The target is SpaK, a type III secretion system chaperone from Pseudomonadota. The site combines a strand running from its Val37 to Leu41, the neighboring loops, and helical surfaces around its Lys15 and Phe127.

Target sequence: MGASMQQLSLGELVKQALLHTGCDPALIRELDHHATVQIDLSDGPALFVGNLEERVVIWSDLCEFHDSIVRMRSQALLQELMAGFPYSANKQLVLRESEGQLQVYADVAAACLADVDAMAEAINAFFESQTRLLEIIRQ

The starting design is an 82-residue minibinder: EFRFPFRIEGYTFVIVRGYSSATGEYFAIVLVRDKETKKFYYIGEFVASDKEEAYEELEDFLEEMSNEDFIEIFKFLIEALQ

The two are predicted to dock like this:
Amino acid sequence: MGASMQQLSLGELVKQALLHTGCDPALIRELDHHATVQIDLSDGPALFVGNLEERVVIWSDLCEFHDSIVRMRSQALLQELMAGFPYSANKQLVLRESEGQLQVYADVAAACLADVDAMAEAINAFFESQTRLLEIIRQ
Amino acid sequence: EFRFPFRIEGYTFVIVRGYSSATGEYFAIVLVRDKETKKFYYIGEFVASDKEEAYEELEDFLEEMSNEDFIEIFKFLIEALQ
């Protein structure tokens, strides 16, 4: 919290959304099983932040899944995934097919859940990874 | 699902939507992200106990702003926050 009219980070906003379901971390786990934060973007697919079985997950549906994506883009996609994602619990982004969509997701590392600035960094990094993945898909 | 009314080069409009069980209200928060600095700027918030009401107020806000009017207001708010 700044001493003046400071810029809001997305992490602070996400914290407000999570804390609206309970300011106590234990309450957040109890109350968040059904609460998903949707982040709509003017220039890309939406991001989602939600609780899933005591874990906070960030995910995005990049595009409709087609086998041609795997045939034509797999090398570049794999290279992006192999770069890692430092804000996830296992340091990796996951790319999968889910309900007809090509989805990217990350289990948010516990350190990011306890630090507003770290959470903001995680969301920004996920947004940047989404952007790079979309550029690869659209080539 | 939301139709963003305009584009400002170098910025992404961001709408954060959710529900707070603590207040019993649905919310929609409007932010703008500077693509170069990666910082978010708070613009406003719409809340209501009814989901459709909260999001309709947001849609009305977005639809009634012209590009030039909103751009001017946005730039003023960003400068005031820095």

All structures and binding effects here are model predictions, not experimental findings.

The binder's first strand pairs with the target's, with backbone hydrogen bonds from Phe13, Ile15 and Arg17 to the target's Ser42, Asp40 and Gln38. Binder Phe4 rests against target Asp40, Leu41 and Ser42. Binder Arg33 hydrogen-bonds to target Asn124, lies against Phe127 and forms a salt bridge with Glu128. Each candidate applies swaps to the current lead, initially this design.

The first candidate, Val14Lys with Tyr19Asn, is far inferior by the score. Binder Val14 lies against target Leu41, while binder Tyr19 has no steady contact. The variant cannot be placed with confidence, plausibly because lysine brings a charge into a nonpolar contact.

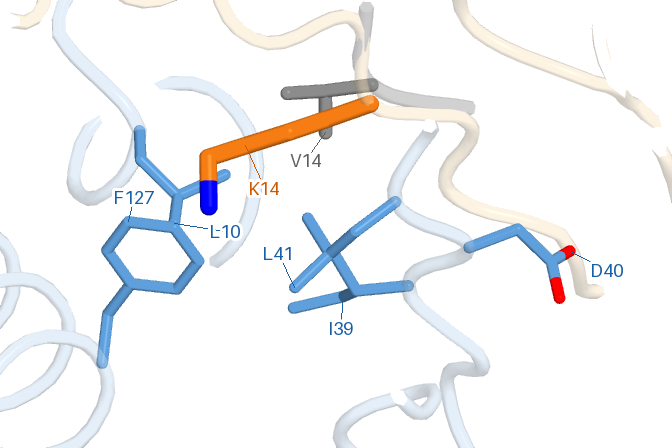
Val14Lys laid onto the earlier pose near target Leu10, Leu41 and Phe127, with the old side chain gray, the new one orange and target residues blue. Here and below, any dashes link polar atoms that lie close in one sampled model; only those that persist from model to model count as bonds in the text.

Ser21Arg, Ala22Gly and Leu31Lys together are inferior to the current lead. None of the original side chains has a steady partner. The arginine now meets target Asp32, the glycine grazes target Glu30, and the lysine finds nothing. The pose shifts, but the contacts do not explain the decline.

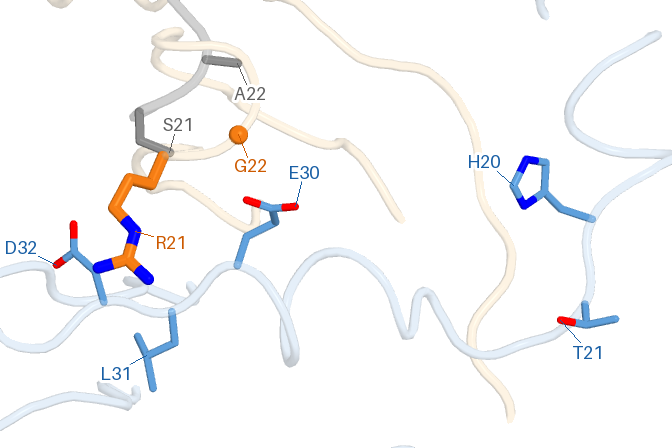
Ser21Arg and Ala22Gly near target Glu30, Leu31 and Asp32.

With Phe2Tyr and Val16Phe, the score is far inferior. The tyrosine firms up a glancing contact with target Asp40. Position 16 trades target Ile39 for Val14, Lys15, Leu18 and Val37, and the binder moves. The ring may be too bulky for the valine's place beside the paired strands.

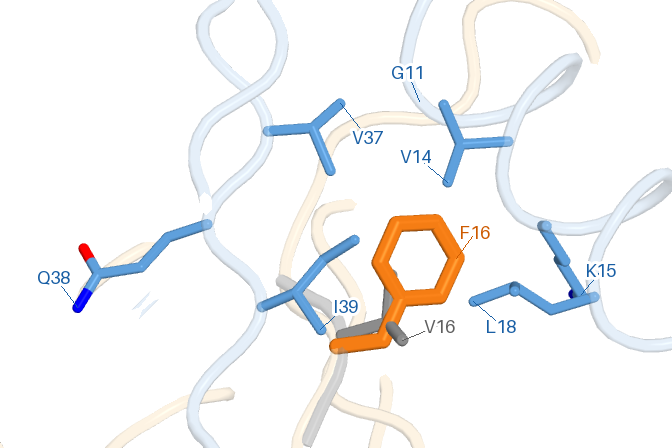
Val16Phe among target Val14, Lys15, Leu18, Val37 and Ile39.

Ala22Val plus Tyr41Thr scores about level with the current lead. The valine gains contact with target Glu12, which binder Ser20 now hydrogen-bonds, while binder position 41 stays out of contact. These additions bring no clear benefit, and the swaps are not kept.

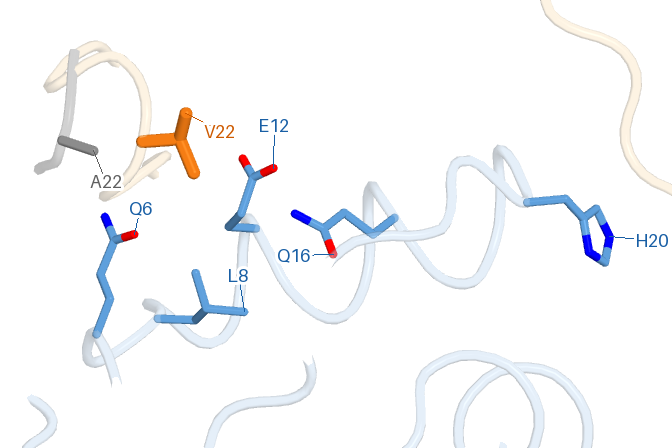
Ala22Val near target Leu8, Glu12 and Gln16.

The candidate carrying Phe4Leu and Arg33Met is far inferior. Leucine keeps target Ser42 but loses Asp40 and Leu41. Methionine retains none of the arginine's contacts, and binder Lys38 loses its hydrogen bond to the backbone-linked partner Asn124 on the target. Both patches thin out at once, so either swap could be responsible.

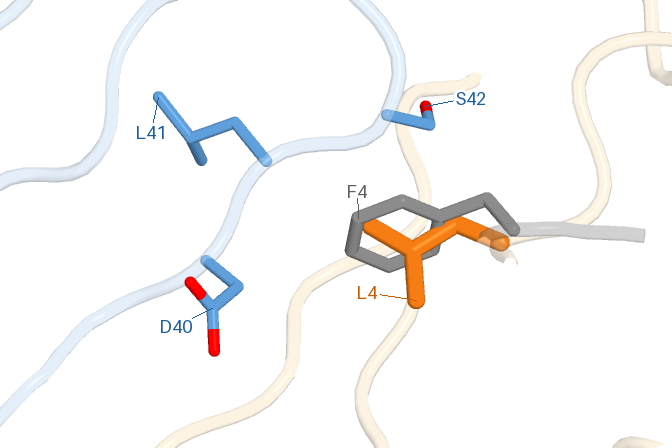
Phe4Leu beside target Asp40, Leu41 and Ser42.

Combining Ile15Val, Val16Thr and Phe40Asp gives a far inferior score. In the current lead, these binder positions respectively pair with target Asp40, lie against Ile39 and brush Asn124. The variant has no reliable pose. Making two hydrophobic side chains polar or charged is a possible cause.

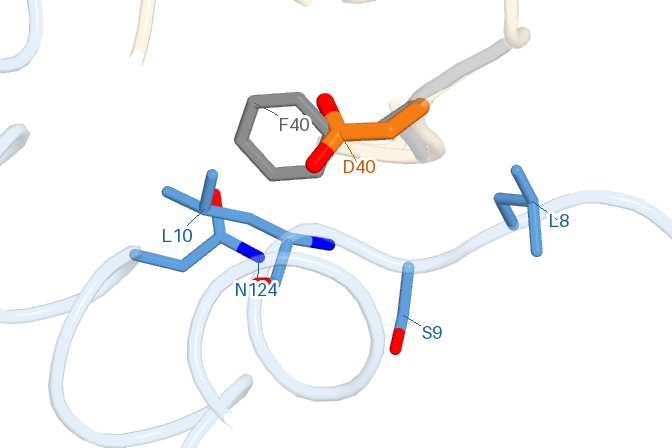
Phe40Asp laid onto the earlier pose near target Leu8, Leu10 and Asn124.

Ile15Phe with Ile29Tyr is inferior by the score. The phenylalanine preserves the backbone bond to target Asp40 and also leans on that residue. Position 29, previously unengaged, hydrogen-bonds to target Glu12 and touches Lys15. These apparent gains leave the result unexplained.

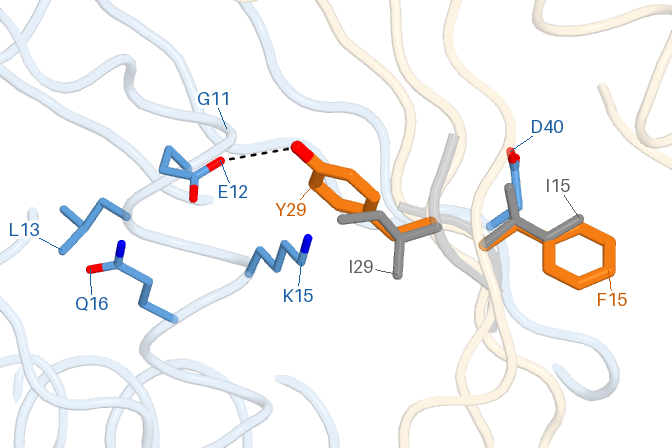
Ile15Phe and Ile29Tyr with target Glu12, Lys15 and Asp40.

Phe13Trp with Tyr42Phe is superior by the score and becomes the current lead. Tryptophan keeps the backbone bonds to target Ser42 and adds packing against it. Binder position 42, formerly without a steady contact, now meets target Leu19, a nonpolar neighbor that may favor a ring without the hydroxyl. Either swap could supply the gain.

In this lead, binder Phe27, Ile29, Leu31 and Phe40 also lie along the target helix spanning Gly11 to Leu19, and binder Glu45 forms a salt bridge with its Lys15.

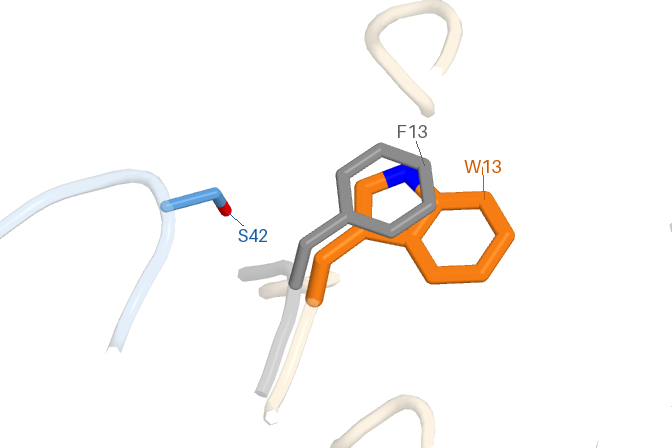
Phe13Trp beside target Ser42.

For Val16Leu, Phe40Ser and Glu45Gln, the score is inferior. Leucine adds target Leu18 and Val37 to the Ile39 contact. Serine gives up target Leu18 and Asn124 for a hydrogen bond to Thr21, and glutamine exchanges the Lys15 salt bridge for contacts with target Arg29. The pose shifts, and binder Phe27, Ile29 and Leu31 lose helix contacts, which the new polar interactions apparently cannot replace.

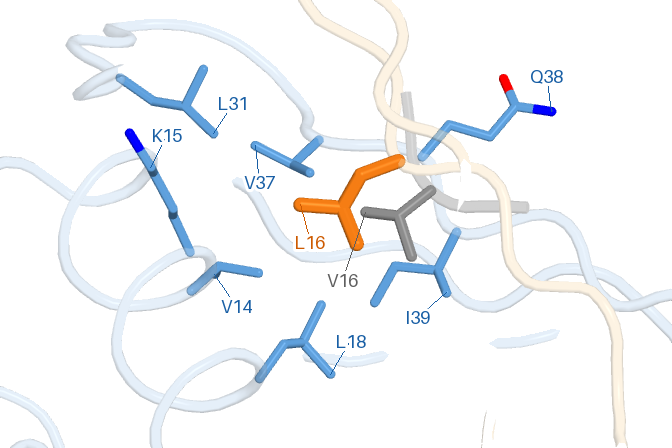
Val16Leu near target Leu18, Val37 and Ile39.

Phe4Asn paired with Ser21Arg proves inferior. The small, polar asparagine loses the ring's hold on target Asp40, Leu41 and Ser42, while the arginine only skims target Ser9 and Asp32, as the serine does. The binder's N-terminus picks up contacts with target Gly44 and Leu41, but these seem a poor substitute.

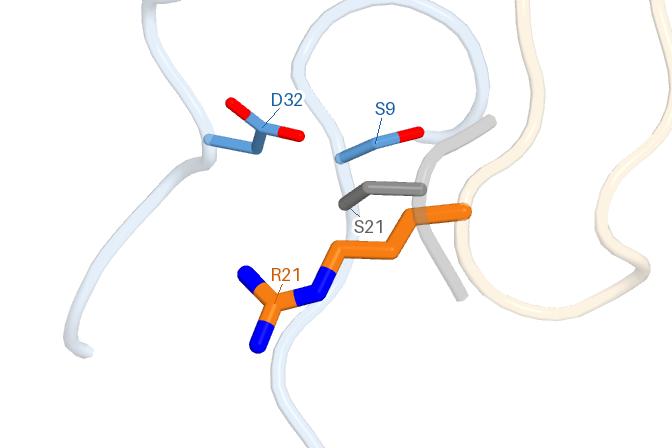
Ser21Arg near target Ser9 and Asp32.

A candidate with Phe2Trp, Phe4His and Ile29Asn is inferior by the score. Tryptophan extends from target Asp40 to Ser42, but histidine keeps none of Phe4's contacts. Asparagine retains target Lys15 and lets go of Leu19. Lost hydrophobic contact with target Leu41 and Leu19 may outweigh the larger ring at position 2.

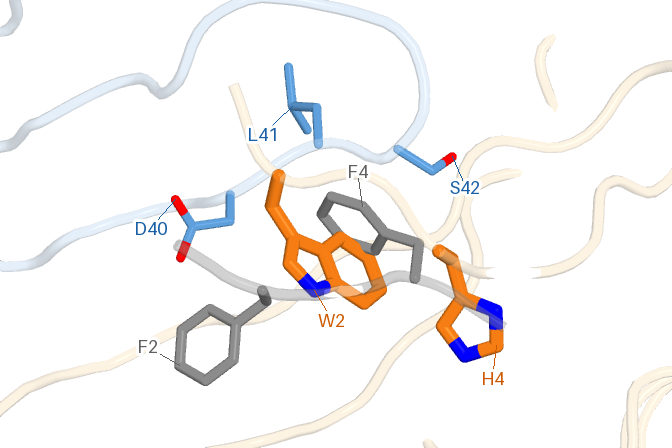
Phe2Trp and Phe4His near target Asp40, Leu41 and Ser42, with the old binder laid onto the new pose.

Lys38Ile and Glu45Phe yield a far inferior score. Isoleucine touches target Asn124, but the lysine's backbone hydrogen bond there and its contact with Glu128 disappear. Phenylalanine forfeits the salt bridge to target Lys15 and finds no partner. The binder shifts, losing contacts with target Gly11, Leu18 and Leu19. The two charges, each complementary to its target neighbor, may help set the pose.

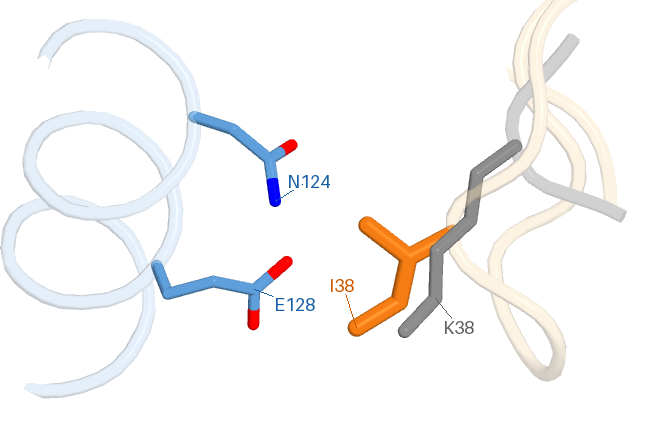
Lys38Ile beside target Asn124 and Glu128.

Ile15Val, Gly18Phe and Phe74Met are together superior by the score, and all three carry into the current lead. Glycine barely reaches target Thr36, whereas the new ring settles against target Gly11, Glu12, Lys15 and Val37, spanning helix and strand. Valine keeps the backbone bond to target Asp40, and position 74 remains out of contact.

Binder Ser20 and Ser21 gain hydrogen bonds to target Glu12 and Asp32, while binder Phe27 and Leu31 release target Gly11 and Leu18. Filling the space beside the glycine is the likeliest benefit, though no candidate isolates it.

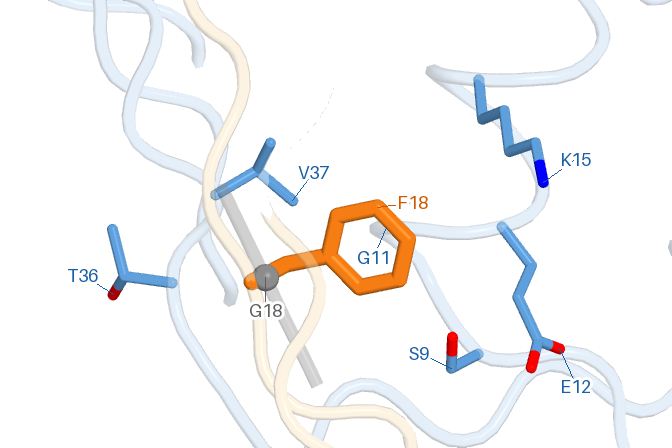
Gly18Phe among target Gly11, Glu12, Lys15 and Val37.

The combination of Phe4His, Arg33Met and Glu45Lys is far inferior. Histidine holds only target Ser42. Methionine stays on target Phe127 but cannot make the arginine's polar bonds to Asn124 and Glu128. Lysine, sharing the charge of target Lys15, loses that salt bridge and meets His20 instead. In the shifted pose, binder Phe18 leaves target Gly11, Glu12 and Lys15 for Leu18.

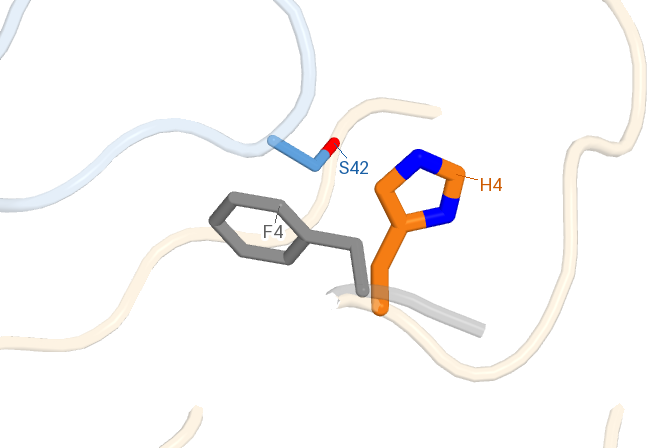
Phe4His near target Ser42, with the old binder laid onto the new pose.

Phe4Val alongside Leu31Glu is far inferior by the score. The original side chains cover the target's Asp40 to Ser42 stretch and its Leu19, respectively, and the variant has no trustworthy pose. Shrinking one while charging the other probably undermines both contacts.

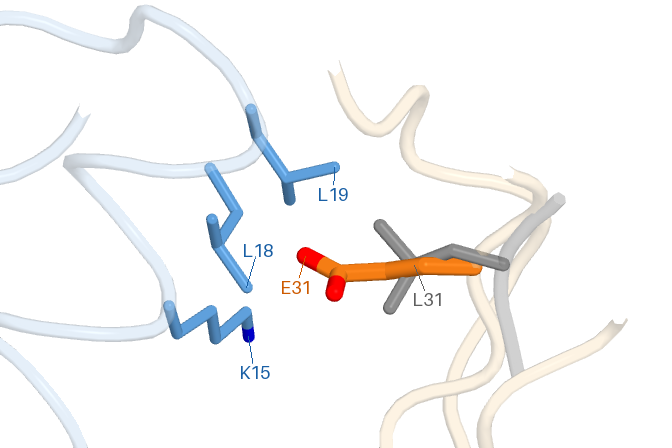
Leu31Glu laid onto the earlier pose near target Lys15, Leu18 and Leu19.

With Phe4Met, Leu31Ile and Arg33Gly, the candidate is far inferior. Methionine preserves Phe4's contacts, but glycine loses target Asn124, Phe127 and Glu128, merely grazing Leu8. Isoleucine moves from target Leu19 to Leu13 and Ala17, and binder Phe18 comes off Gly11, Glu12 and Lys15 as the pose shifts. This points toward the loss of arginine, although the leucine swap may contribute.

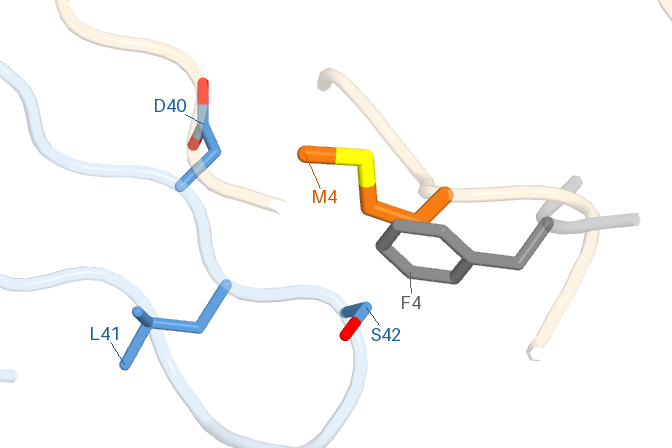
Phe4Met beside target Asp40, Leu41 and Ser42.

The best design overall carries Phe13Trp, Ile15Val, Gly18Phe, Tyr42Phe and Phe74Met. It is superior to the start by the score, and its interface is predicted with confidence.

Final sequence: EFRFPFRIEGYTWVVVRFYSSATGEYFAIVLVRDKETKKFYFIGEFVASDKEEAYEELEDFLEEMSNEDFIEIMKFLIEALQ

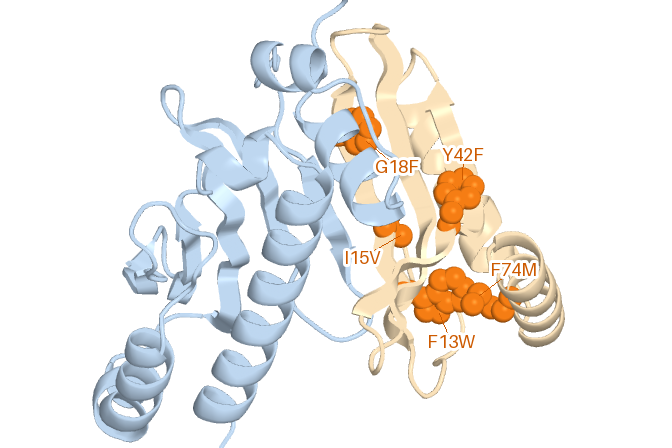
The final complex, with the target pale blue, the binder pale orange and side chains that differ from the start as orange spheres.

The predictions favor a binder strand whose positions 13, 15 and 17 pair with target Ser42, Asp40 and Gln38, with compact hydrophobic side chains at 14 and 16 against target Leu41 and Ile39. They favor aromatic rings at binder position 4 over target Leu41, at 13 beside Ser42, and at 18 between the helix and Val37. Nonpolar binder residues at 29, 31, 40 and 42 cover the helix around target Lys15, Leu18 and Leu19.

The preferred charges are binder Arg33 and Lys38 toward target Glu128, and binder Glu45 toward target Lys15. Because swaps come in groups, each preference is an inference. The predictions argue against removing those charges, replacing binder Phe4, enlarging binder Val16, or putting polar groups into the hydrophobic contacts, and they often give no reward for added contacts when the pose shifts.